Biochemist: The target is a copper-binding protein from unclassified Rhodospirillales, possibly a single domain: MAAPSPMSSMGAGHEMRHAGEMQMAHEGHVHAQASGTVNSVDAGAHKVNISHGAIKDLGWPPMTMDFPVAPAVNLKSIKPGSRVNFMLEKGDDGMPVIQSISPTRAGG

The starting binder is a nanobody: EVQLVESGGGLVQAGGSLRLSCAASGSISRILETGWYRQAPGKQRVVVASISYGGVKDYSNSVKGRFTISRDNAKNTVYLQMNSLKPEDTAVYYCWLMSFGSDRYWGQGTQVTVSS

In silico complex, binder last:
Amino acid sequence: MAAPSPMSSMGAGHEMRHAGEMQMAHEGHVHAQASGTVNSVDAGAHKVNISHGAIKDLGWPPMTMDFPVAPAVNLKSIKPGSRVNFMLEKGDDGMPVIQSISPTRAGG
Amino acid sequence: EVQLVESGGGLVQAGGSLRLSCAASGSISRILETGWYRQAPGKQRVVVASISYGGVKDYSNSVKGRFTISRDNAKNTVYLQMNSLKPEDTAVYYCWLMSFGSDRYWGQGTQVTVSS
């Protein structure tokens, strides 16, 4: 006699869900090119804080946001104050992740 | 703190329609992105639809043309209109949102069951 496990597996409210596996395959991944100025780099957490202009492909206004960065991306050349171009891909939790980032013409 | 409550699930015959709602309450800054996942028994979670602050919508291929995401910013509510439902659409549907400021939230889910 196996009782099925009822699967109220999460409470309503504020919760960060981990997918349990690497990024799940999504139909129709959203990719977006963007540019902005790096405010800080957290290499240990693989995140950058960027003040960016509008990102039309996502429908985002100009704002400042922390972005996770894909593990393969090298952050060595990215310093606070750097003007950058970057490419985002939405993950399975809806958060865009930087898949590439490079300095533009150095802020002059 | 933000709470998300899904509603509108239920049992419906194939070819029918349901409209899901997800109401956000609590101390919410403006919504940057919101959307829906679904998870069928024994399967992986699949992104269904999303809508951004600027109104950009994205859908999985399996639901394009049948499902429509929309929102009412004054009510902090997102909707999923599901038409031409198929048994394959049977799942628990979860809404999520990301506020300006990068906080992310999930609801408890609402069951949708489509009988043939």

Where do they meet?

Structural biologist: All structures and binding outcomes here are computed, not measured. Numbering runs sequentially along each chain, without an antibody scheme. The binder's CDR loops gather around the target's Leu58 to Pro61, its strand residues Met63, Met65 and Met95, and the charged Lys90. The framework meets target Asp92 and Asp93.

Biochemist: What is the impact of tyrosine in place of Val56 and glycine in place of Ser102 in the binder?

Structural biologist: Val56 rests against target Leu58 and Gly59, while Ser102 grazes Met65 and Asp66. Predicted binding strength decreases, so the start remains the running best. No reliable pose emerges; the ring may crowd the target, or glycine may loosen CDR3.

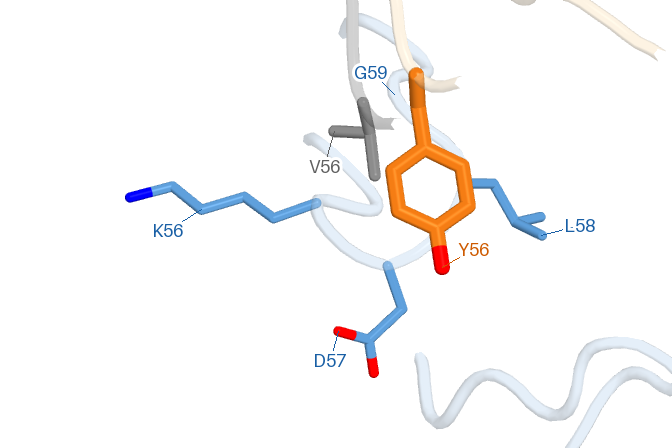
Tyrosine in place of Val56 near target Leu58 and Gly59, with the old side chain gray, the new one orange and target residues blue. These views use one predicted model apiece and draw its polar contacts as dashes; a bond that most other predictions lack is treated as absent in the text.

Biochemist: Does the fit improve with phenylalanine in place of Leu32, aspartate in place of Ser52 and alanine in place of Gly54?

Structural biologist: Leu32 touches target Trp60 and Met63; Ser52 and Gly54 hydrogen-bond to the target backbone at Leu58 and Gly59, respectively. No, predicted binding worsens sharply. The placement is uncertain, but each replacement adds bulk where space may be tight.

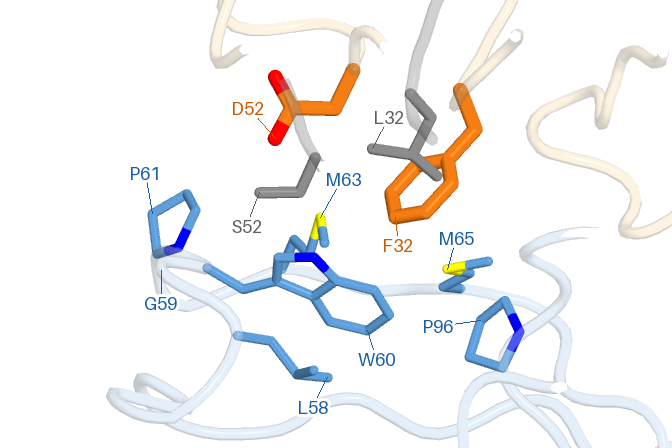
Phenylalanine in place of Leu32 and aspartate in place of Ser52, near target Leu58, Trp60 and Met63.

Biochemist: Is a mutant with phenylalanine in place of Ser52, glycine in place of Tyr59 and lysine in place of Tyr105 an improvement?

Structural biologist: Only Ser52 has a steady partner, the backbone of target Leu58. No, it's a large predicted step backward, without a dependable pose. Phenylalanine lacks serine's bonding hydroxyl, and glycine might also weaken the nanobody's fold.

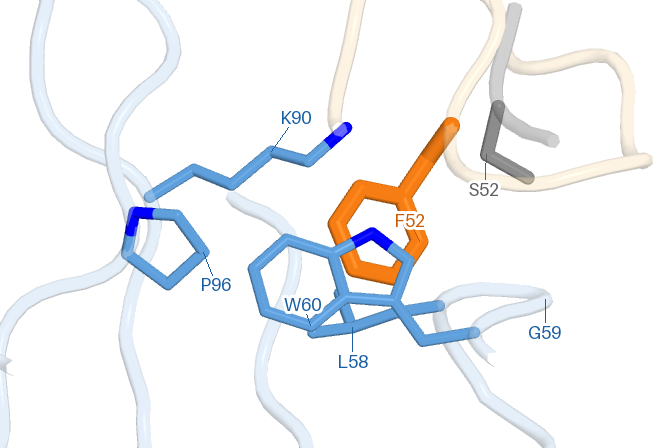
Phenylalanine in place of Ser52, near target Leu58, Gly59 and Trp60.

Biochemist: Should I prioritize isoleucine in place of Leu32, glutamate in place of Asp58 and arginine in place of Tyr105?

Structural biologist: Leu32 meets target Trp60 and Met63, Asp58 meets target Val30, and Tyr105 has no lasting contact. There's no particular reason to; predicted binding is about unchanged. Isoleucine and glutamate keep those partners, and isoleucine adds target Pro61, but the pose shifts and binder Tyr37 loses target Asp93. These changes may cancel.

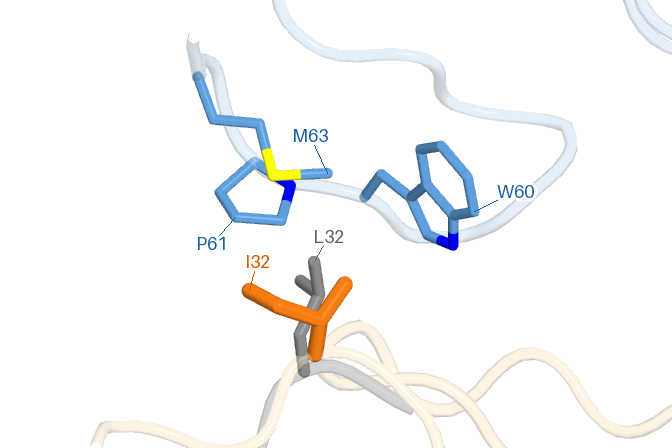
Isoleucine in place of Leu32, near target Trp60, Pro61 and Met63.

Biochemist: In your view, is glutamate in place of Asp58 with alanine in place of Met98 a gain or a loss?

Structural biologist: Asp58 touches target Val30, and Met98 lies against target Trp60 and Met65. Seemingly a loss, as modelled. In the shifted pose glutamate keeps Val30, but alanine reaches only target Met95. Reduced hydrophobic cover probably outweighs a new hydrogen bond from binder Ser102 to target Asp66's backbone.

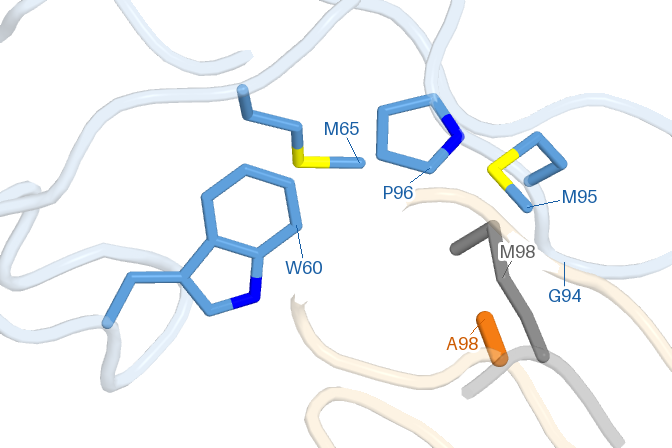
Alanine in place of Met98, near target Trp60, Met65 and Met95.

Biochemist: How do methionine in place of Glu33 and arginine in place of Tyr53 affect binding?

Structural biologist: Glu33 hydrogen-bonds to target Trp60 and forms a salt bridge with Lys90; Tyr53 leans on target Pro61. Computed binding strength falls steeply, and the pose is unresolved. Lys90 may be left without its charge partner, or arginine may suit the proline poorly.

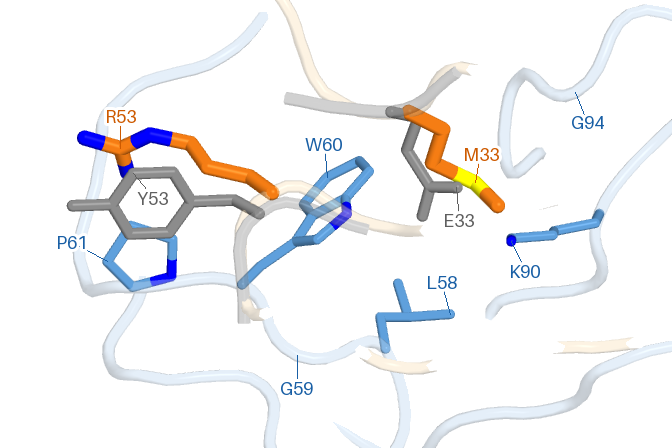
Methionine in place of Glu33 and arginine in place of Tyr53, near target Trp60, Pro61 and Lys90.

Biochemist: Do glutamate in place of Leu32 and serine in place of Arg104 improve complementarity?

Structural biologist: Leu32 covers target Trp60 and Met63, and Arg104 lies along target Met95. No, modelled binding is much worse. With no trustworthy pose, I can only infer a cost for burying charge on a greasy patch or for uncovering Met95.

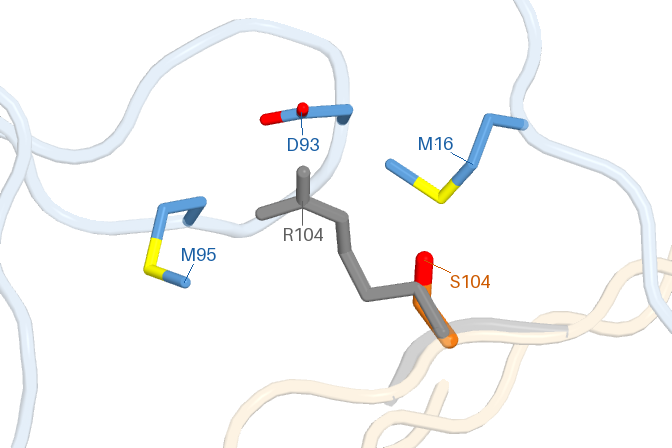
Serine in place of Arg104, near target Asp93 and Met95.

Biochemist: Does tryptophan in place of both Glu33 and Phe100 beat the running best?

Structural biologist: Glu33 engages target Trp60 and Lys90, while Phe100 sits on target Pro61 and Met63. No, the prediction is a major step backward, with no settled arrangement. The large rings may not fit, and tryptophan cannot supply the salt bridge.

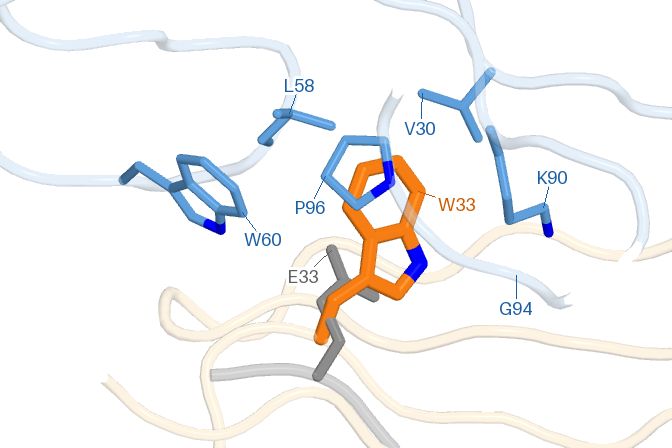
Tryptophan in place of Glu33, near target Trp60 and Lys90.

Biochemist: Does valine in place of Tyr53 with threonine in place of Asp58 deserve priority?

Structural biologist: The old residues touch target Pro61 and Val30, respectively. Not especially; expected binding stays about level. After a shift, valine only brushes target Gly59 and Pro61, while threonine keeps Val30. Neither the ring nor that charge seems essential.

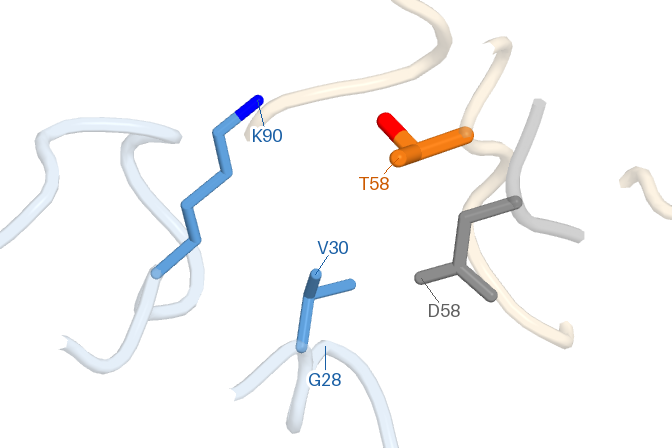
Threonine in place of Asp58, near target Val30 and Lys90.

Biochemist: Would you call glutamine in place of Gly54, histidine in place of Val56 and glutamate in place of Met98 a gain or a loss?

Structural biologist: Gly54 and Val56 hold the target's Leu58–Gly59 stretch, and Met98 contacts its Trp60 and Met65. Seemingly a heavy loss in predicted binding. No clear pose forms; crowding at CDR2 and charge against hydrophobic residues are both plausible causes.

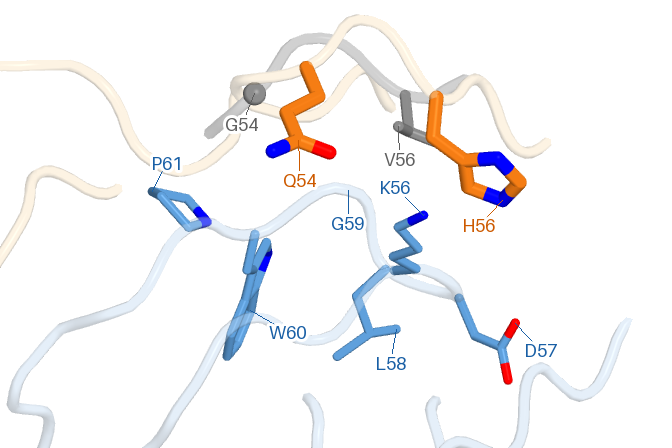
Histidine in place of Val56 and glutamine in place of Gly54, near target Leu58 and Gly59.

Biochemist: What follows from histidine in place of Leu32 and phenylalanine in place of Trp96?

Structural biologist: Leu32 adjoins target Trp60 and Met63; Trp96 has no regular target partner. Predicted binding strength drops greatly, leaving the contacts uncertain. Histidine may be too polar or ill-shaped for that patch, though losing tryptophan could also disturb the binder.

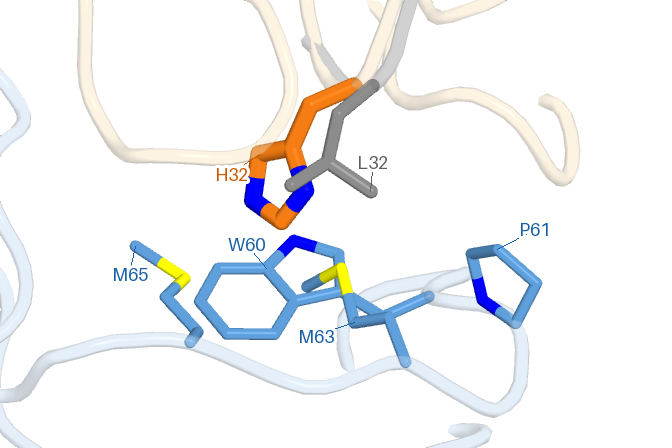
Histidine in place of Leu32, near target Trp60 and Met63.

Biochemist: Is the interface better with arginine in place of Trp96 and serine in place of Tyr105?

Structural biologist: Neither old residue consistently touches the target. No, computed binding is essentially unchanged. The pose moves, arginine skims target Asp93, and binder Met98 loses target Met65. Both positions appear tolerant in this design.

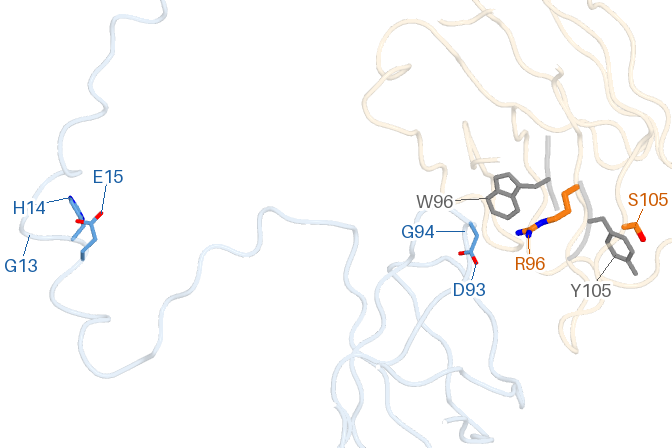
Arginine in place of Trp96 and serine in place of Tyr105, near target His14 and Asp93.

Biochemist: Do methionine in place of Glu33 and aspartate in place of both Ser50 and Ser99 improve on the running best?

Structural biologist: Glu33 bonds with target Trp60 and Lys90, Ser50 just reaches that lysine, and Ser99 has no steady partner. Yes, a predicted improvement, and this mutant becomes the running best. Met33 lies against Trp60, Asp50 takes over the Lys90 salt bridge, and Asp99 makes no stable contact. The shift separates binder Tyr37 from target Asp93. The relocated acid may explain why methionine fares better than before, although the earlier mutant also carried Arg53.

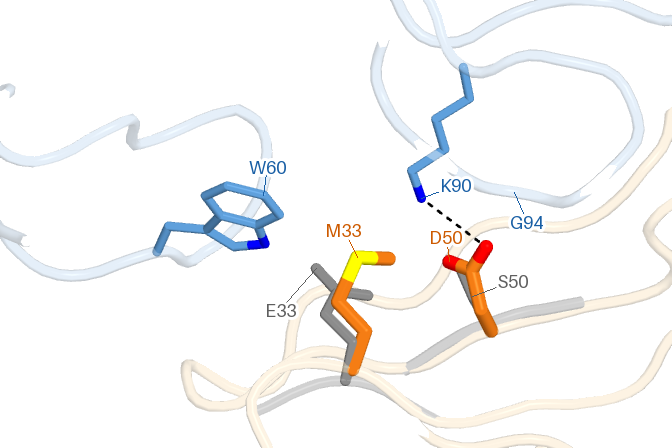
Methionine in place of Glu33 and aspartate in place of Ser50, near target Trp60 and Lys90.

Biochemist: On that background, should I prioritize aspartate in place of Leu32 with methionine in place of Ser102?

Structural biologist: Leu32 still covers target Trp60 and Met63, and Ser102 lightly touches target Met65. No, deprioritize it; predicted binding plunges. There is no convincing pose, but like glutamate earlier, aspartate probably suits this nonpolar surface poorly.

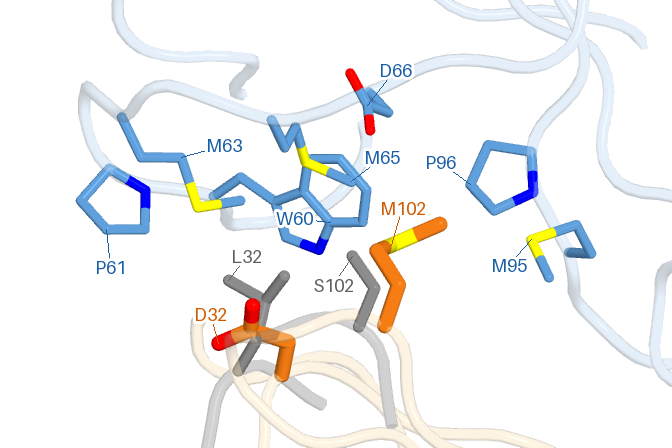
Methionine in place of Ser102 and aspartate in place of Leu32, near target Trp60, Met63 and Met65.

Biochemist: Gain or loss for threonine in place of Asp50, tyrosine in place of Val56 and isoleucine in place of Phe100?

Structural biologist: On the target, Asp50 pairs with Lys90, Val56 meets Leu58 and Gly59, and Phe100 covers Pro61 and Met63. Seemingly a large loss, by the prediction, with the docking unclear. Threonine cannot keep the salt bridge, and either other replacement could spoil the packing.

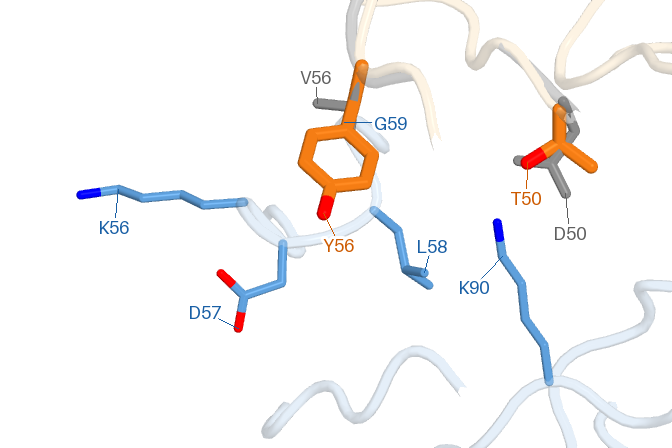
Tyrosine in place of Val56 and threonine in place of Asp50, near target Leu58, Gly59 and Lys90.

Biochemist: What is the impact of isoleucine in place of Lys57 and leucine in place of Met98?

Structural biologist: Lys57 has no persistent contact, while Met98 now touches target Trp60, Met65 and Met95. Predicted binding strength increases greatly, so both replacements join the running best. Leucine keeps those partners, and isoleucine stays off the interface. As the pose adjusts, binder Tyr37 regains target Asp93, binder Arg45 and Val47 meet target Asp92, and binder Ser52 stops pressing on target Gly59. Leucine's less flexible side chain may seat the binder better, but its share can't be separated from isoleucine's.

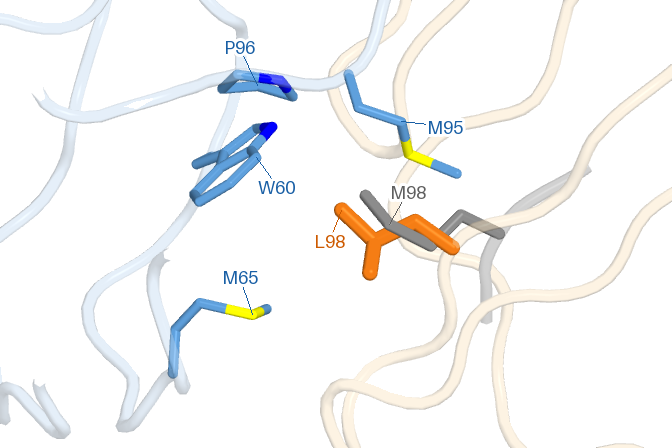
Leucine in place of Met98, near target Trp60, Met65 and Met95.

Biochemist: Does complementarity improve with phenylalanine in place of Leu32 and serine in place of Phe100?

Structural biologist: Both touch target Met63, with Leu32 also on its Trp60 and Phe100 on its Pro61. No, expected binding worsens severely, and no pose is credible. One position may be overfilled while the other leaves hydrophobic surface bare.

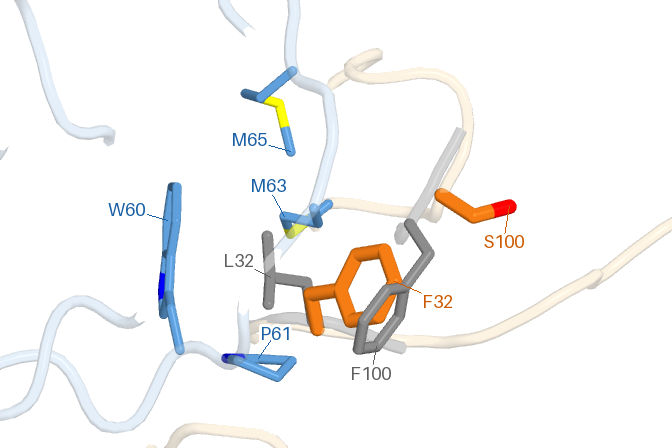
Phenylalanine in place of Leu32 and serine in place of Phe100, near target Trp60, Pro61 and Met63.

Biochemist: Is serine in place of Asp58 with tyrosine in place of Arg104 an improvement?

Structural biologist: Asp58 now touches target Val30 and pairs with Lys90; Arg104 rests on target Pro68 and Met95. Yes, a predicted improvement, and both are kept. Ser58 hydrogen-bonds to Lys90. Tyr104 nestles against target Arg17, Asp93 and Met95, hydrogen-bonds to Asp93's backbone, and pairs backbone to backbone with target Glu15. In the shifted pose, binder Gln39, Tyr105 and Trp106 gain target Ser9, His14 and Gly11, respectively. A neutral ring may accommodate Arg17 better than another arginine did, helping to recruit this N-terminal loop, though neither replacement appears alone.

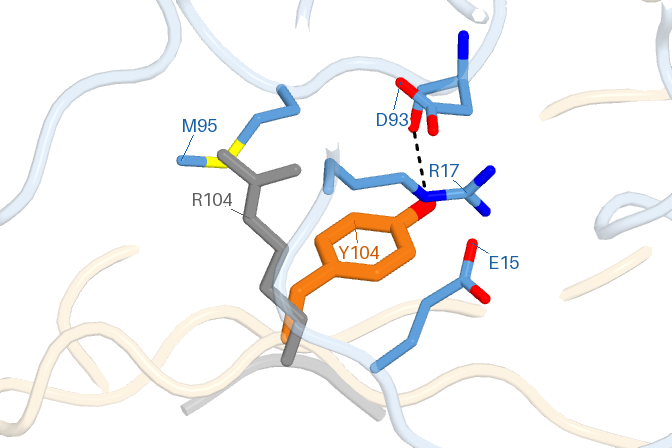
Tyrosine in place of Arg104, near target Glu15, Arg17, Asp93 and Met95.

Biochemist: Which design is best overall?

Structural biologist: That last mutant, with a confidently modelled interface and far better predicted binding than the start. It carries Met33, Asp50, Ile57, Ser58, Leu98, Asp99 and Tyr104: EVQLVESGGGLVQAGGSLRLSCAASGSISRILMTGWYRQAPGKQRVVVADISYGGVISYSNSVKGRFTISRDNAKNTVYLQMNSLKPEDTAVYYCWLLDFGSDYYWGQGTQVTVSS

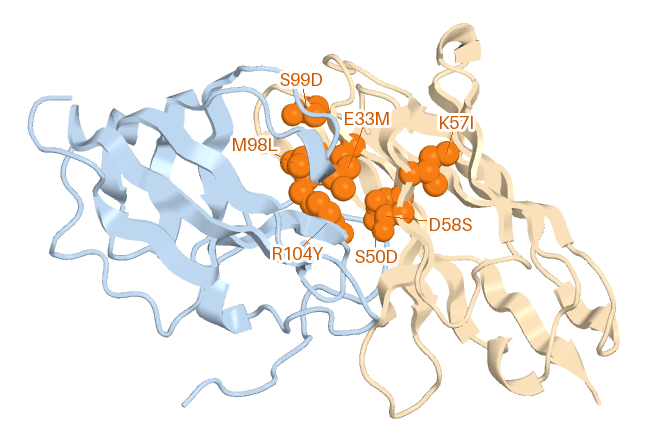
The whole final complex, target pale blue and binder pale orange, with side chains that differ from the start as orange spheres.

Biochemist: So what does this target want from a binder?

Structural biologist: The predictions favor well-fitted hydrophobic side chains over the target's Trp60, Pro61 and nearby methionines: leucine or isoleucine at binder position 32, alongside Met33, Leu98 and Phe100. They favor an acidic partner for target Lys90, here binder Asp50 supported by Ser58, and compact binder residues Ser52, Gly54 and Val56 along target Leu58 and Gly59. Binder Tyr104 and its neighbors extend the interface to the target's N-terminal loop, while the framework meets target Asp92 and Asp93.

Because the replacements came in groups, individual preferences are inferences. Still, the predictions argue against charges or rings at binder position 32, added bulk at 52, 54 and 56, a tiny or acidic residue at 98, exchanging Phe100, and leaving target Lys90 without a salt bridge.